# Fitting antibody loops to a strand-and-loop surface of L-ectoine synthase

A protein surface that mixes hydrophobic and polar groups poses a double problem: a binder must cover the former while replacing the hydrogen bonds that the latter made with water. This site on bacterial L-ectoine synthase was such a surface, formed from strands, loops and a short helical stretch. The binder was an antibody Fv. All structures here were predicted, and the verdicts on binding were computed from them, not measured.

Target sequence: MIVRYAEQEVNGPNYSTFETGTSLRLLTRVDGVGFSFHDTHLLANSTLNLWYKNHIEANYIIEGEGELENLETGEVFPVRPGFMYTLDKNDRHQMRTTTAMRIICVFTPALVGSEKHDQDGSYPLL

Starting Fv: VH: EVQLVESGGGLVQPGGSLRLSCAASGFTDNFPLYHWVRQAPGKGLEWVAYILANSNNKSYADSVKGRFTISADTSKNTAYLQMNSLRAEDTAVYYCARATYYIFLGLAYWGQGTLVTVSS VL: DIQMTQSPSSLSASVGDRVTITCRASQSSVSSVAWYQQKPGKAPKLLIYSTSSLQSGVPSRFSGSRSGTDFTLTISSLQPEDFATYYCQQGWYEPWTFGQGTKVEIK

Folding the sequences together gives this model.
Amino acid sequence: MIVRYAEQEVNGPNYSTFETGTSLRLLTRVDGVGFSFHDTHLLANSTLNLWYKNHIEANYIIEGEGELENLETGEVFPVRPGFMYTLDKNDRHQMRTTTAMRIICVFTPALVGSEKHDQDGSYPLL
Amino acid sequence: EVQLVESGGGLVQPGGSLRLSCAASGFTDNFPLYHWVRQAPGKGLEWVAYILANSNNKSYADSVKGRFTISADTSKNTAYLQMNSLRAEDTAVYYCARATYYIFLGLAYWGQGTLVTVSS
Amino acid sequence: DIQMTQSPSSLSASVGDRVTITCRASQSSVSSVAWYQQKPGKAPKLLIYSTSSLQSGVPSRFSGSRSGTDFTLTISSLQPEDFATYYCQQGWYEPWTFGQGTKVEIK
Repeated sequence: MIVRYAEQEVNGPNYSTFETGTSLRLLTRVDGVGFSFHDTHLLANSTLNLWYKNHIEANYIIEGEGELENLETGEVFPVRPGFMYTLDKNDRHQMRTTTAMRIICVFTPALVGSEKHDQDGSYPLL
Repeated sequence: EVQLVESGGGLVQPGGSLRLSCAASGFTDNFPLYHWVRQAPGKGLEWVAYILANSNNKSYADSVKGRFTISADTSKNTAYLQMNSLRAEDTAVYYCARATYYIFLGLAYWGQGTLVTVSS
Repeated sequence: DIQMTQSPSSLSASVGDRVTITCRASQSSVSSVAWYQQKPGKAPKLLIYSTSSLQSGVPSRFSGSRSGTDFTLTISSLQPEDFATYYCQQGWYEPWTFGQGTKVEIK
């Protein structure tokens, strides 16, 4: 059993800041469970261009509103609490926030915890 | 412990400029989201701006947009508010504030404020 | 812009009274609010974050709740040190907005 409190982890190396928000990695590769688990916060009025070439990511919206666009098909989905989406085919996508947003994210393979998005919006394999 | 200290307030004529500083110390997190909140004499709190200091993500209240510029120097743990084209209605105590890592849920840390007076 | 409307604008109460302050959000998509206490000449102090979570070091007589677009701060048994002005605040929409304040005076 692994248990953590977010406020106790924020002072460690698994709290990452990026241009449009933050990611707290509550489970990482060293935990040995096959995936990582992230509490992600996005600023309002943000646009993120993302393409996870090395990972599958599942996302669940806890709070906030915006739009998700599949950049390969042009399909646009309203984003609101209770919305789930999974980038299972290395899909290029754009997240556009209207409000601030909190997202639970799961990656496989697991992140080490220190990764930052590269210029293509991917996490490198470490 | 954690501390925010504002400086740079003072008396200025309408149309003038001031630069406020907010020096942070004792923070151990990697998340430097700085806010400026002002309070005119006898009035309520008004949000002015924020910056996420390790990026260039900024936001401004409509009342100051185009006149004020927020910036940060992460190597000095300091945020700045450049105030140009000052007006009498900009007279206020200016507070620097920071949230916890839950960046939308409240401003847990406040400085003691610096007074800006815009008067002829 | 989101308006946060506080009521009442002021009140007087006795030590030991239950005090309730209401803050109404102009939109239901405001997911949570923070509550602050401010004493004259001092910076605001965070009391409640995320609608109902008590900030560290804040007495348990303070509590927060929500019903629809109405957010409520309650002081269960008013103490002499609770004389202050109270503000609610939302950070979900930009610009961030505060309520206009509620001044609490002790009789």

Binder residues carry HC (heavy chain) or LC (light chain) and are numbered sequentially along each chain, not by an antibody scheme. Residues without a chain label belong to the target. Each step was compared with the parent sequence, meaning the best design up to that point.

## The CDR-H3 and CDR-H2 contacts

Step 1 made the substitution HC F104W in CDR-H3, where the phenylalanine had rested against target H41, A100 and M101. The change was predicted to strengthen binding and was kept. Tryptophan met the same residues, and its broader ring probably covered this largely nonpolar patch more fully. Nearby, HC Y102 left H41 to hydrogen bond with E7, HC I103 also left H41, and LC E94 lost its bond to N45, so the benefit may not have been purely local.

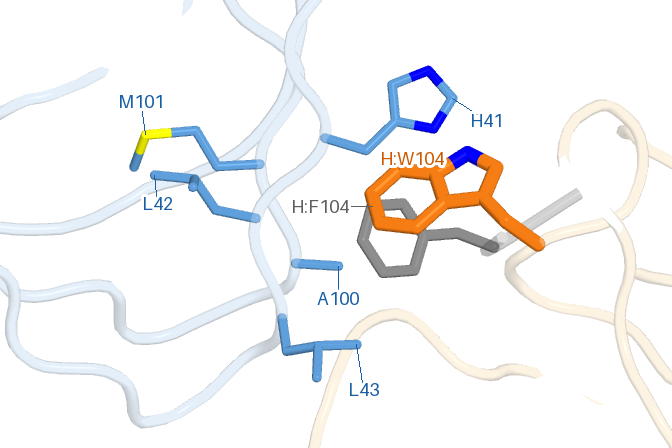
HC F104W is shown beside target H41, A100 and M101, with the old side chain in gray, the new one in orange and target residues in blue. In every panel, a dashed line is a polar contact in that particular model; the description keeps to bonds found in a majority of the models.

Step 2 introduced HC L52R in CDR-H2, replacing a leucine that lay against target T17, G21 and L43. The variant ranked far worse, and leucine stayed. No reliable model of the complex emerged, so the new contacts were unknown. A long, charged side chain plausibly could not be accommodated where a compact hydrophobic one had fitted.

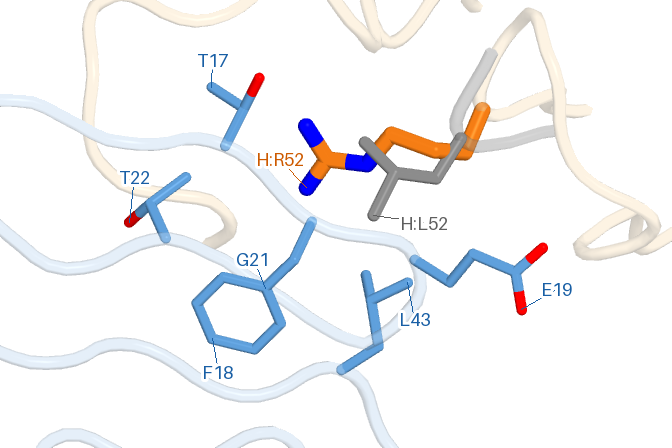
HC L52R is shown with target T17, G21, L43 and their neighbors.

Step 3 placed arginine elsewhere in that loop, with HC N57R. The asparagine had touched only target L43. This design ranked better and became the parent sequence. Arginine preserved the L43 contact and added hydrogen bonds to S46 and to the backbone of A44 and N45. Its hydrocarbon stem could apparently lie along the leucine while its polar tip reached acceptors beyond.

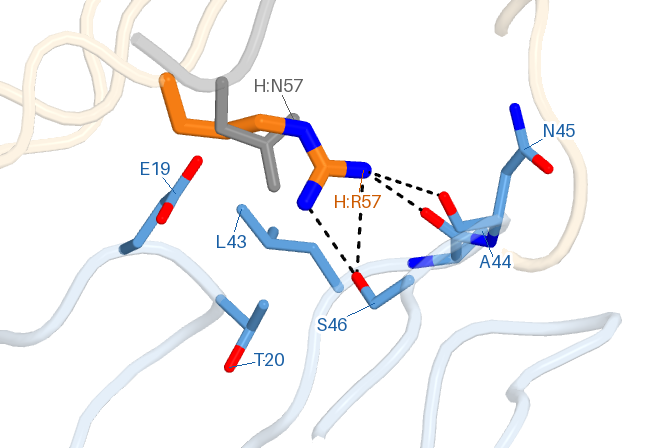
HC N57R is shown near target L43, A44, N45 and S46.

In step 4, HC N54D altered a CDR-H2 residue with no consistent target contact. Predicted binding strengthened, and the aspartate was carried forward. It settled against target T17, but no hydrogen bond or salt bridge appeared. The added contact may have helped, although it did not explain why a negative charge should be preferred.

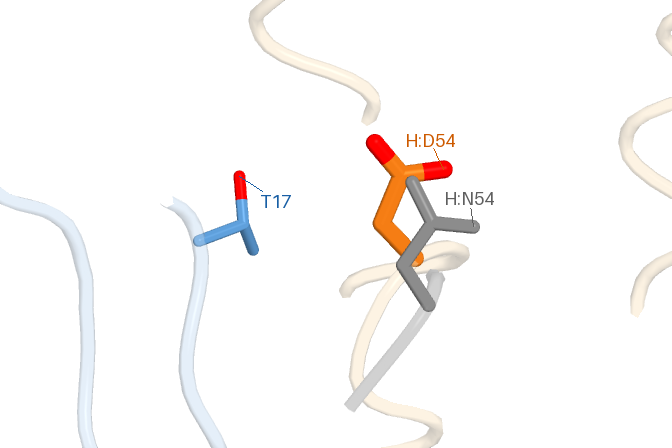
HC N54D is shown next to target T17.

## The CDR-L3, CDR-H3 and CDR-H1 contacts

Step 5 tested LC W92N in CDR-L3. The tryptophan had covered target E63, T99 and A100, and its backbone had hydrogen bonded to that of A100. The ranking was essentially unchanged, and the parent sequence was retained. Asparagine gave up the packing but preserved the backbone bond, which suggested that the ring was dispensable in this background.

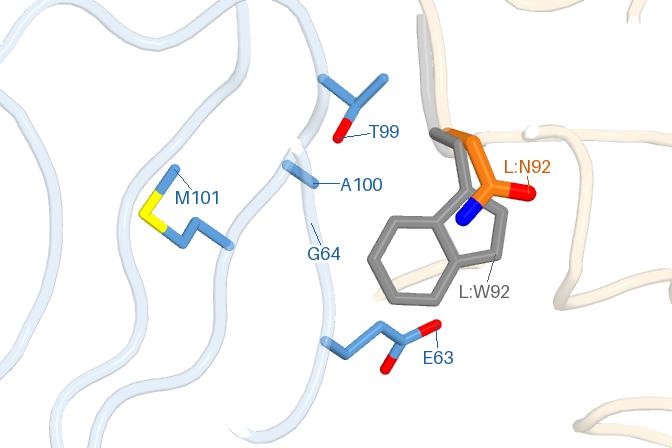
LC W92N is shown with target E63, T99 and A100.

Step 6 combined HC Y102F with LC G91A. The tyrosine had leaned on target E7 and hydrogen bonded to it, while the glycine had only grazed A100. Together the substitutions were predicted to weaken binding greatly, and both were dropped. Phenylalanine contacted A6 and E7 without a hydrogen bond, alanine still only grazed A100, and LC E94 lost a bond to N45 that it had regained in the parent sequence. A nonpolar ring beside a carboxylate may have been unfavorable, or the added methyl may have strained CDR-L3. The pair could not distinguish these causes.

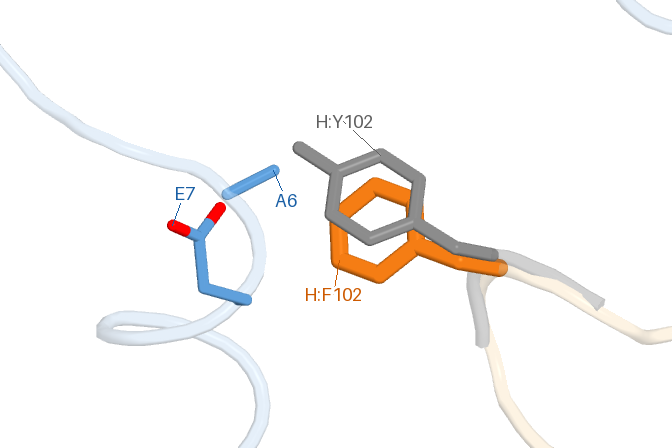
HC Y102F, one of the step's two substitutions, is shown beside target A6 and E7.

Step 7 added a hydroxyl in CDR-H1 through HC F31Y, where phenylalanine had contacted target T22. The variant ranked about level with the parent sequence and was not adopted. Tyrosine kept T22, touched Y15 and bonded to Y15 through its own backbone. The hydroxyl found no target partner, which may explain why it brought no advantage.

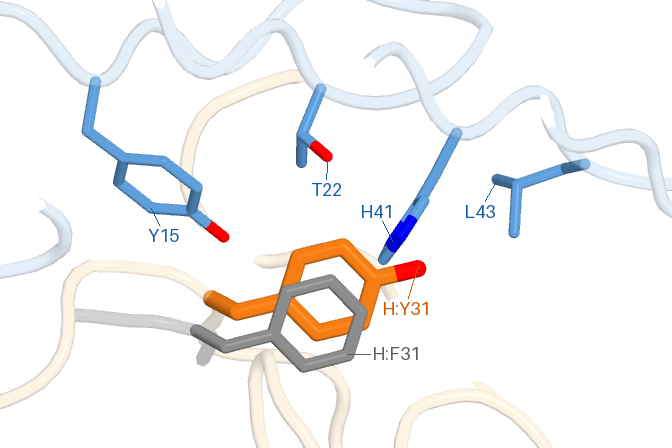
HC F31Y is shown among target Y15, T22, H41 and L43.

Step 8 paired HC N30F with HC Y102Q. The asparagine had touched target N11 and Y15 and made hydrogen bonds with V10 and N11, and the tyrosine had been engaged with E7. The pair ranked better, and both substitutions entered the parent sequence. HC F30 merely brushed Y15, and HC Q102 had no lasting contact. However, HC F31 now reached H41 and HC P32 met Y15 and T22, while HC S55 loosened from F18 and LC E94 lost N45. A reseating of CDR-H1 may have outweighed the lost bonds, though neither substitution could be credited alone. The E7 hydrogen bond was evidently not essential.

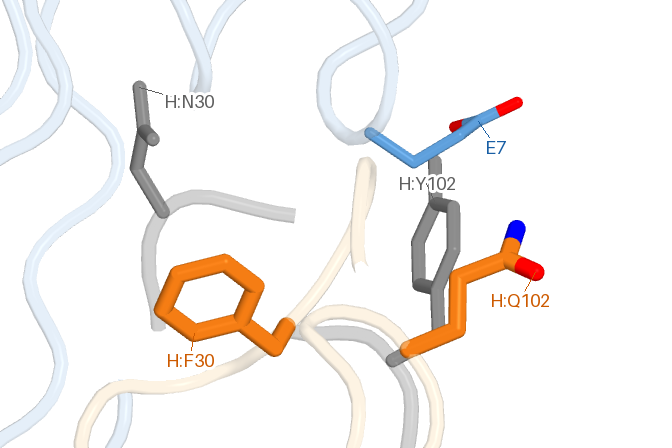
HC N30F and HC Y102Q are shown with target E7, the old binder being laid onto the new pose.

## The loop after target L43 and the base of CDR-H3

Step 9 made HC R57F, removing an arginine that lay along target E19 and L43 and hydrogen bonded to S46 and the A44 backbone. This was predicted to weaken binding, so arginine remained. Phenylalanine touched T20, L43 and S46 but could not supply those bonds, the likely source of the penalty. HC S55 gained a bond to the E19 backbone, but the CDR-H1 contacts acquired in step 8 disappeared.

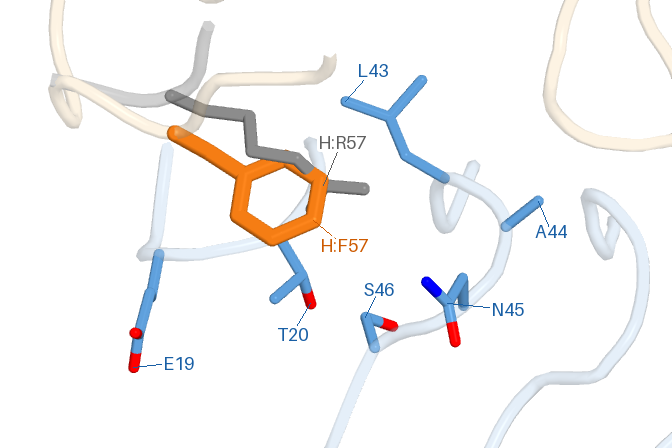
HC R57F is shown with target E19, T20 and the stretch from L43 to S46.

Step 10 joined HC R57F to HC F31Y. In the parent sequence, the arginine held the A44 backbone and S46, and HC F31 touched target T22 and H41. The combination ranked far worse and was discarded. HC F57 contacted only T20 and L43, HC Y31 kept T22 but not H41, and HC P32 lost Y15. Since the drop exceeded that for HC R57F alone, the previously neutral tyrosine seemed to carry a cost here, perhaps because CDR-H1 had shifted since step 7.

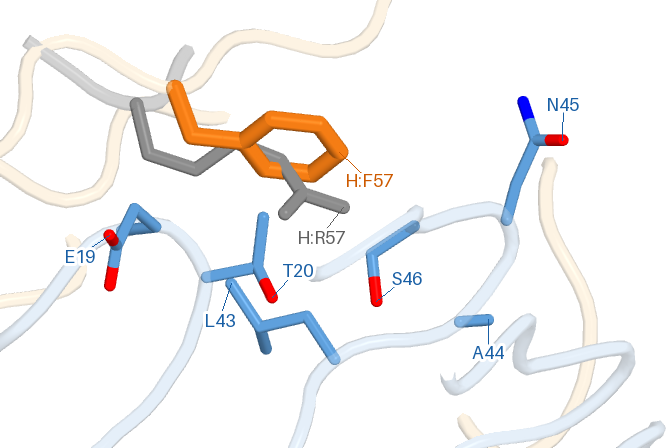
HC R57F, made here together with HC F31Y, is shown near target T20, L43 and S46.

Step 11 introduced HC A99S at the base of CDR-H3, where alanine made no steady contact with the target. Predicted binding weakened sharply, and alanine was retained. The variant could not be placed on the target with confidence, so contacts offered no explanation. One possibility was that the hydroxyl disturbed the internal packing that supported the loop.

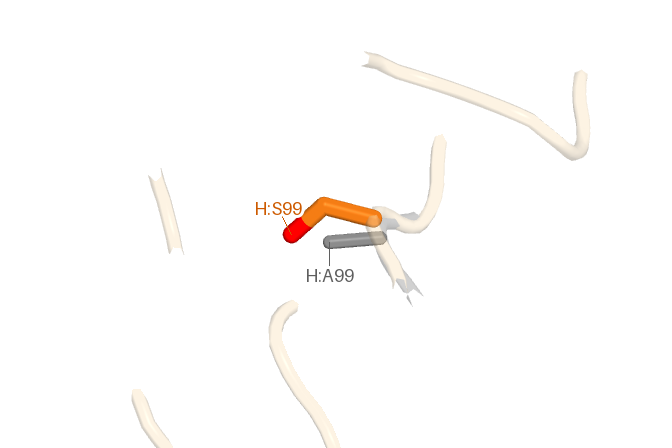
HC A99S is shown with the variant laid onto the earlier design's pose and no target residue close enough to draw.

Step 12 coupled HC R57F with LC W92N, replacing both the arginine bonded to target A44 and S46 and the tryptophan covering E63, T99 and A100. The design ranked far below the parent sequence, which stood. HC F57 again met T20 and L43 without hydrogen bonds, and LC N92 kept only the backbone bond to A100. This loss also exceeded that of step 9, suggesting that the tryptophan's packing mattered more once another anchor was gone.

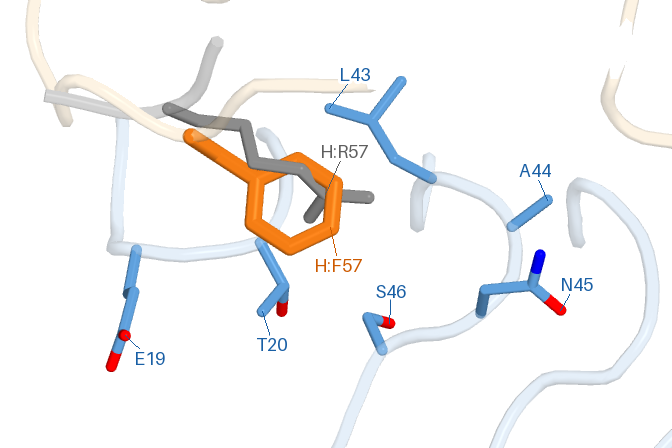
HC R57F, made here together with LC W92N, is shown beside target E19, T20, L43 and A44.

## The face from target Y15 to T22

Step 13 tested HC S55D in CDR-H2, where serine had only lightly touched target F18 and E19. The variant ranked worse, and serine stayed. Aspartate hydrogen bonded to T17 and pressed against F18 and E19, but HC F31 traded H41 for Y15 and HC P32 lost Y15 and T22. Placing a carboxylate near both target E19 and HC D54 may have cost more than the new bond returned.

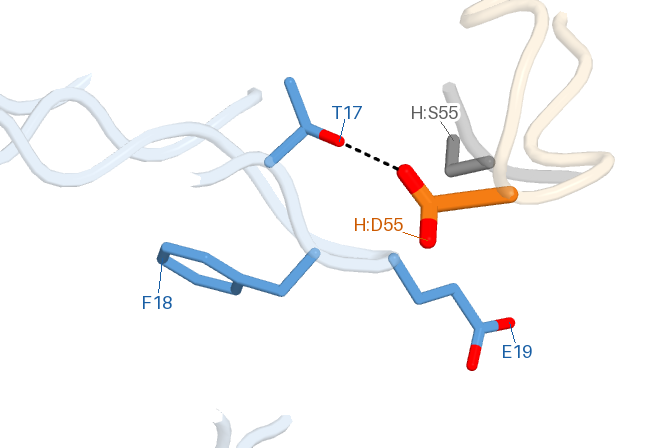
HC S55D is shown with target T17, F18 and E19.

Step 14 made HC P32F in CDR-H1, replacing the proline seated on target Y15 and T22. The substitution was predicted to weaken binding and was not kept. The larger ring found no stable contact. HC D29, HC F30 and HC S55 gained interactions, but HC F31 lost H41 and HC L33 lost L43. Proline had probably both fitted the space and held the loop in shape.

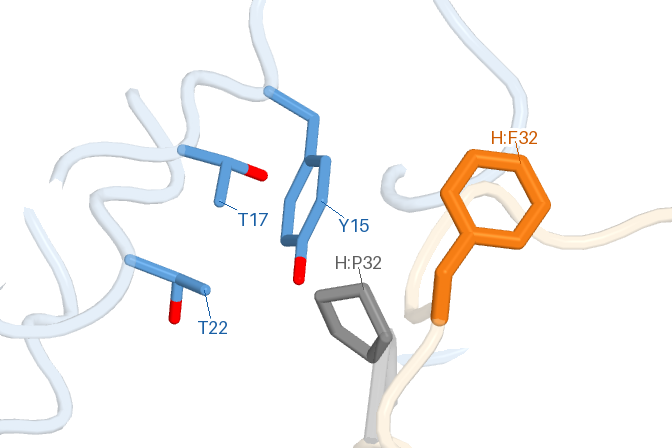
HC P32F is shown near target Y15, T17 and T22.

## What this target wanted from a binder

The best design came from step 8 and carried HC N30F, N54D, N57R, Y102Q and F104W. It ranked far better than the starting Fv, and its interface was modelled with confidence.

Final Fv: VH: EVQLVESGGGLVQPGGSLRLSCAASGFTDFFPLYHWVRQAPGKGLEWVAYILADSNRKSYADSVKGRFTISADTSKNTAYLQMNSLRAEDTAVYYCARATYQIWLGLAYWGQGTLVTVSS VL: DIQMTQSPSSLSASVGDRVTITCRASQSSVSSVAWYQQKPGKAPKLLIYSTSSLQSGVPSRFSGSRSGTDFTLTISSLQPEDFATYYCQQGWYEPWTFGQGTKVEIK

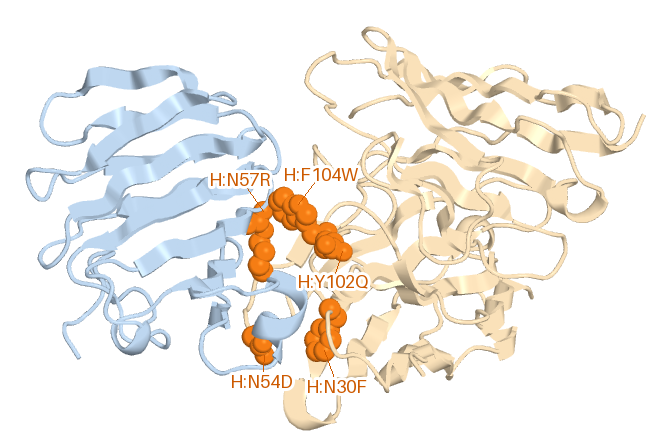
The whole final complex is shown with the target in pale blue, the binder in pale orange and the side chains that differ from the start as orange spheres.

The predictions favored a nonpolar center around target H41, L43 and A100. They preferred a large aromatic side chain at HC 104, a compact hydrophobic one at HC 52, and a long hydrogen bond donor at HC 57 that could reach past L43 to A44 and S46. Phenylalanine at HC 31 and proline at HC 32 suited the surface around T22, and aspartate at HC 54 suited T17. LC W92 supplied a backbone bond to A100 and packing that appeared useful when the interface was otherwise weakened. HC Y101 spanned A6, V10, Y15, L24 and H41 and bonded to D39, though its importance was never tested. HC F30 and HC Q102 were supported only as a pair.

The predictions disfavored arginine at HC 52, aspartate at HC 55, phenylalanine at HC 32 or HC 57, serine at HC 99, and HC Y102F together with LC G91A. They also argued against treating a substitution that had been neutral in one background as harmless in another.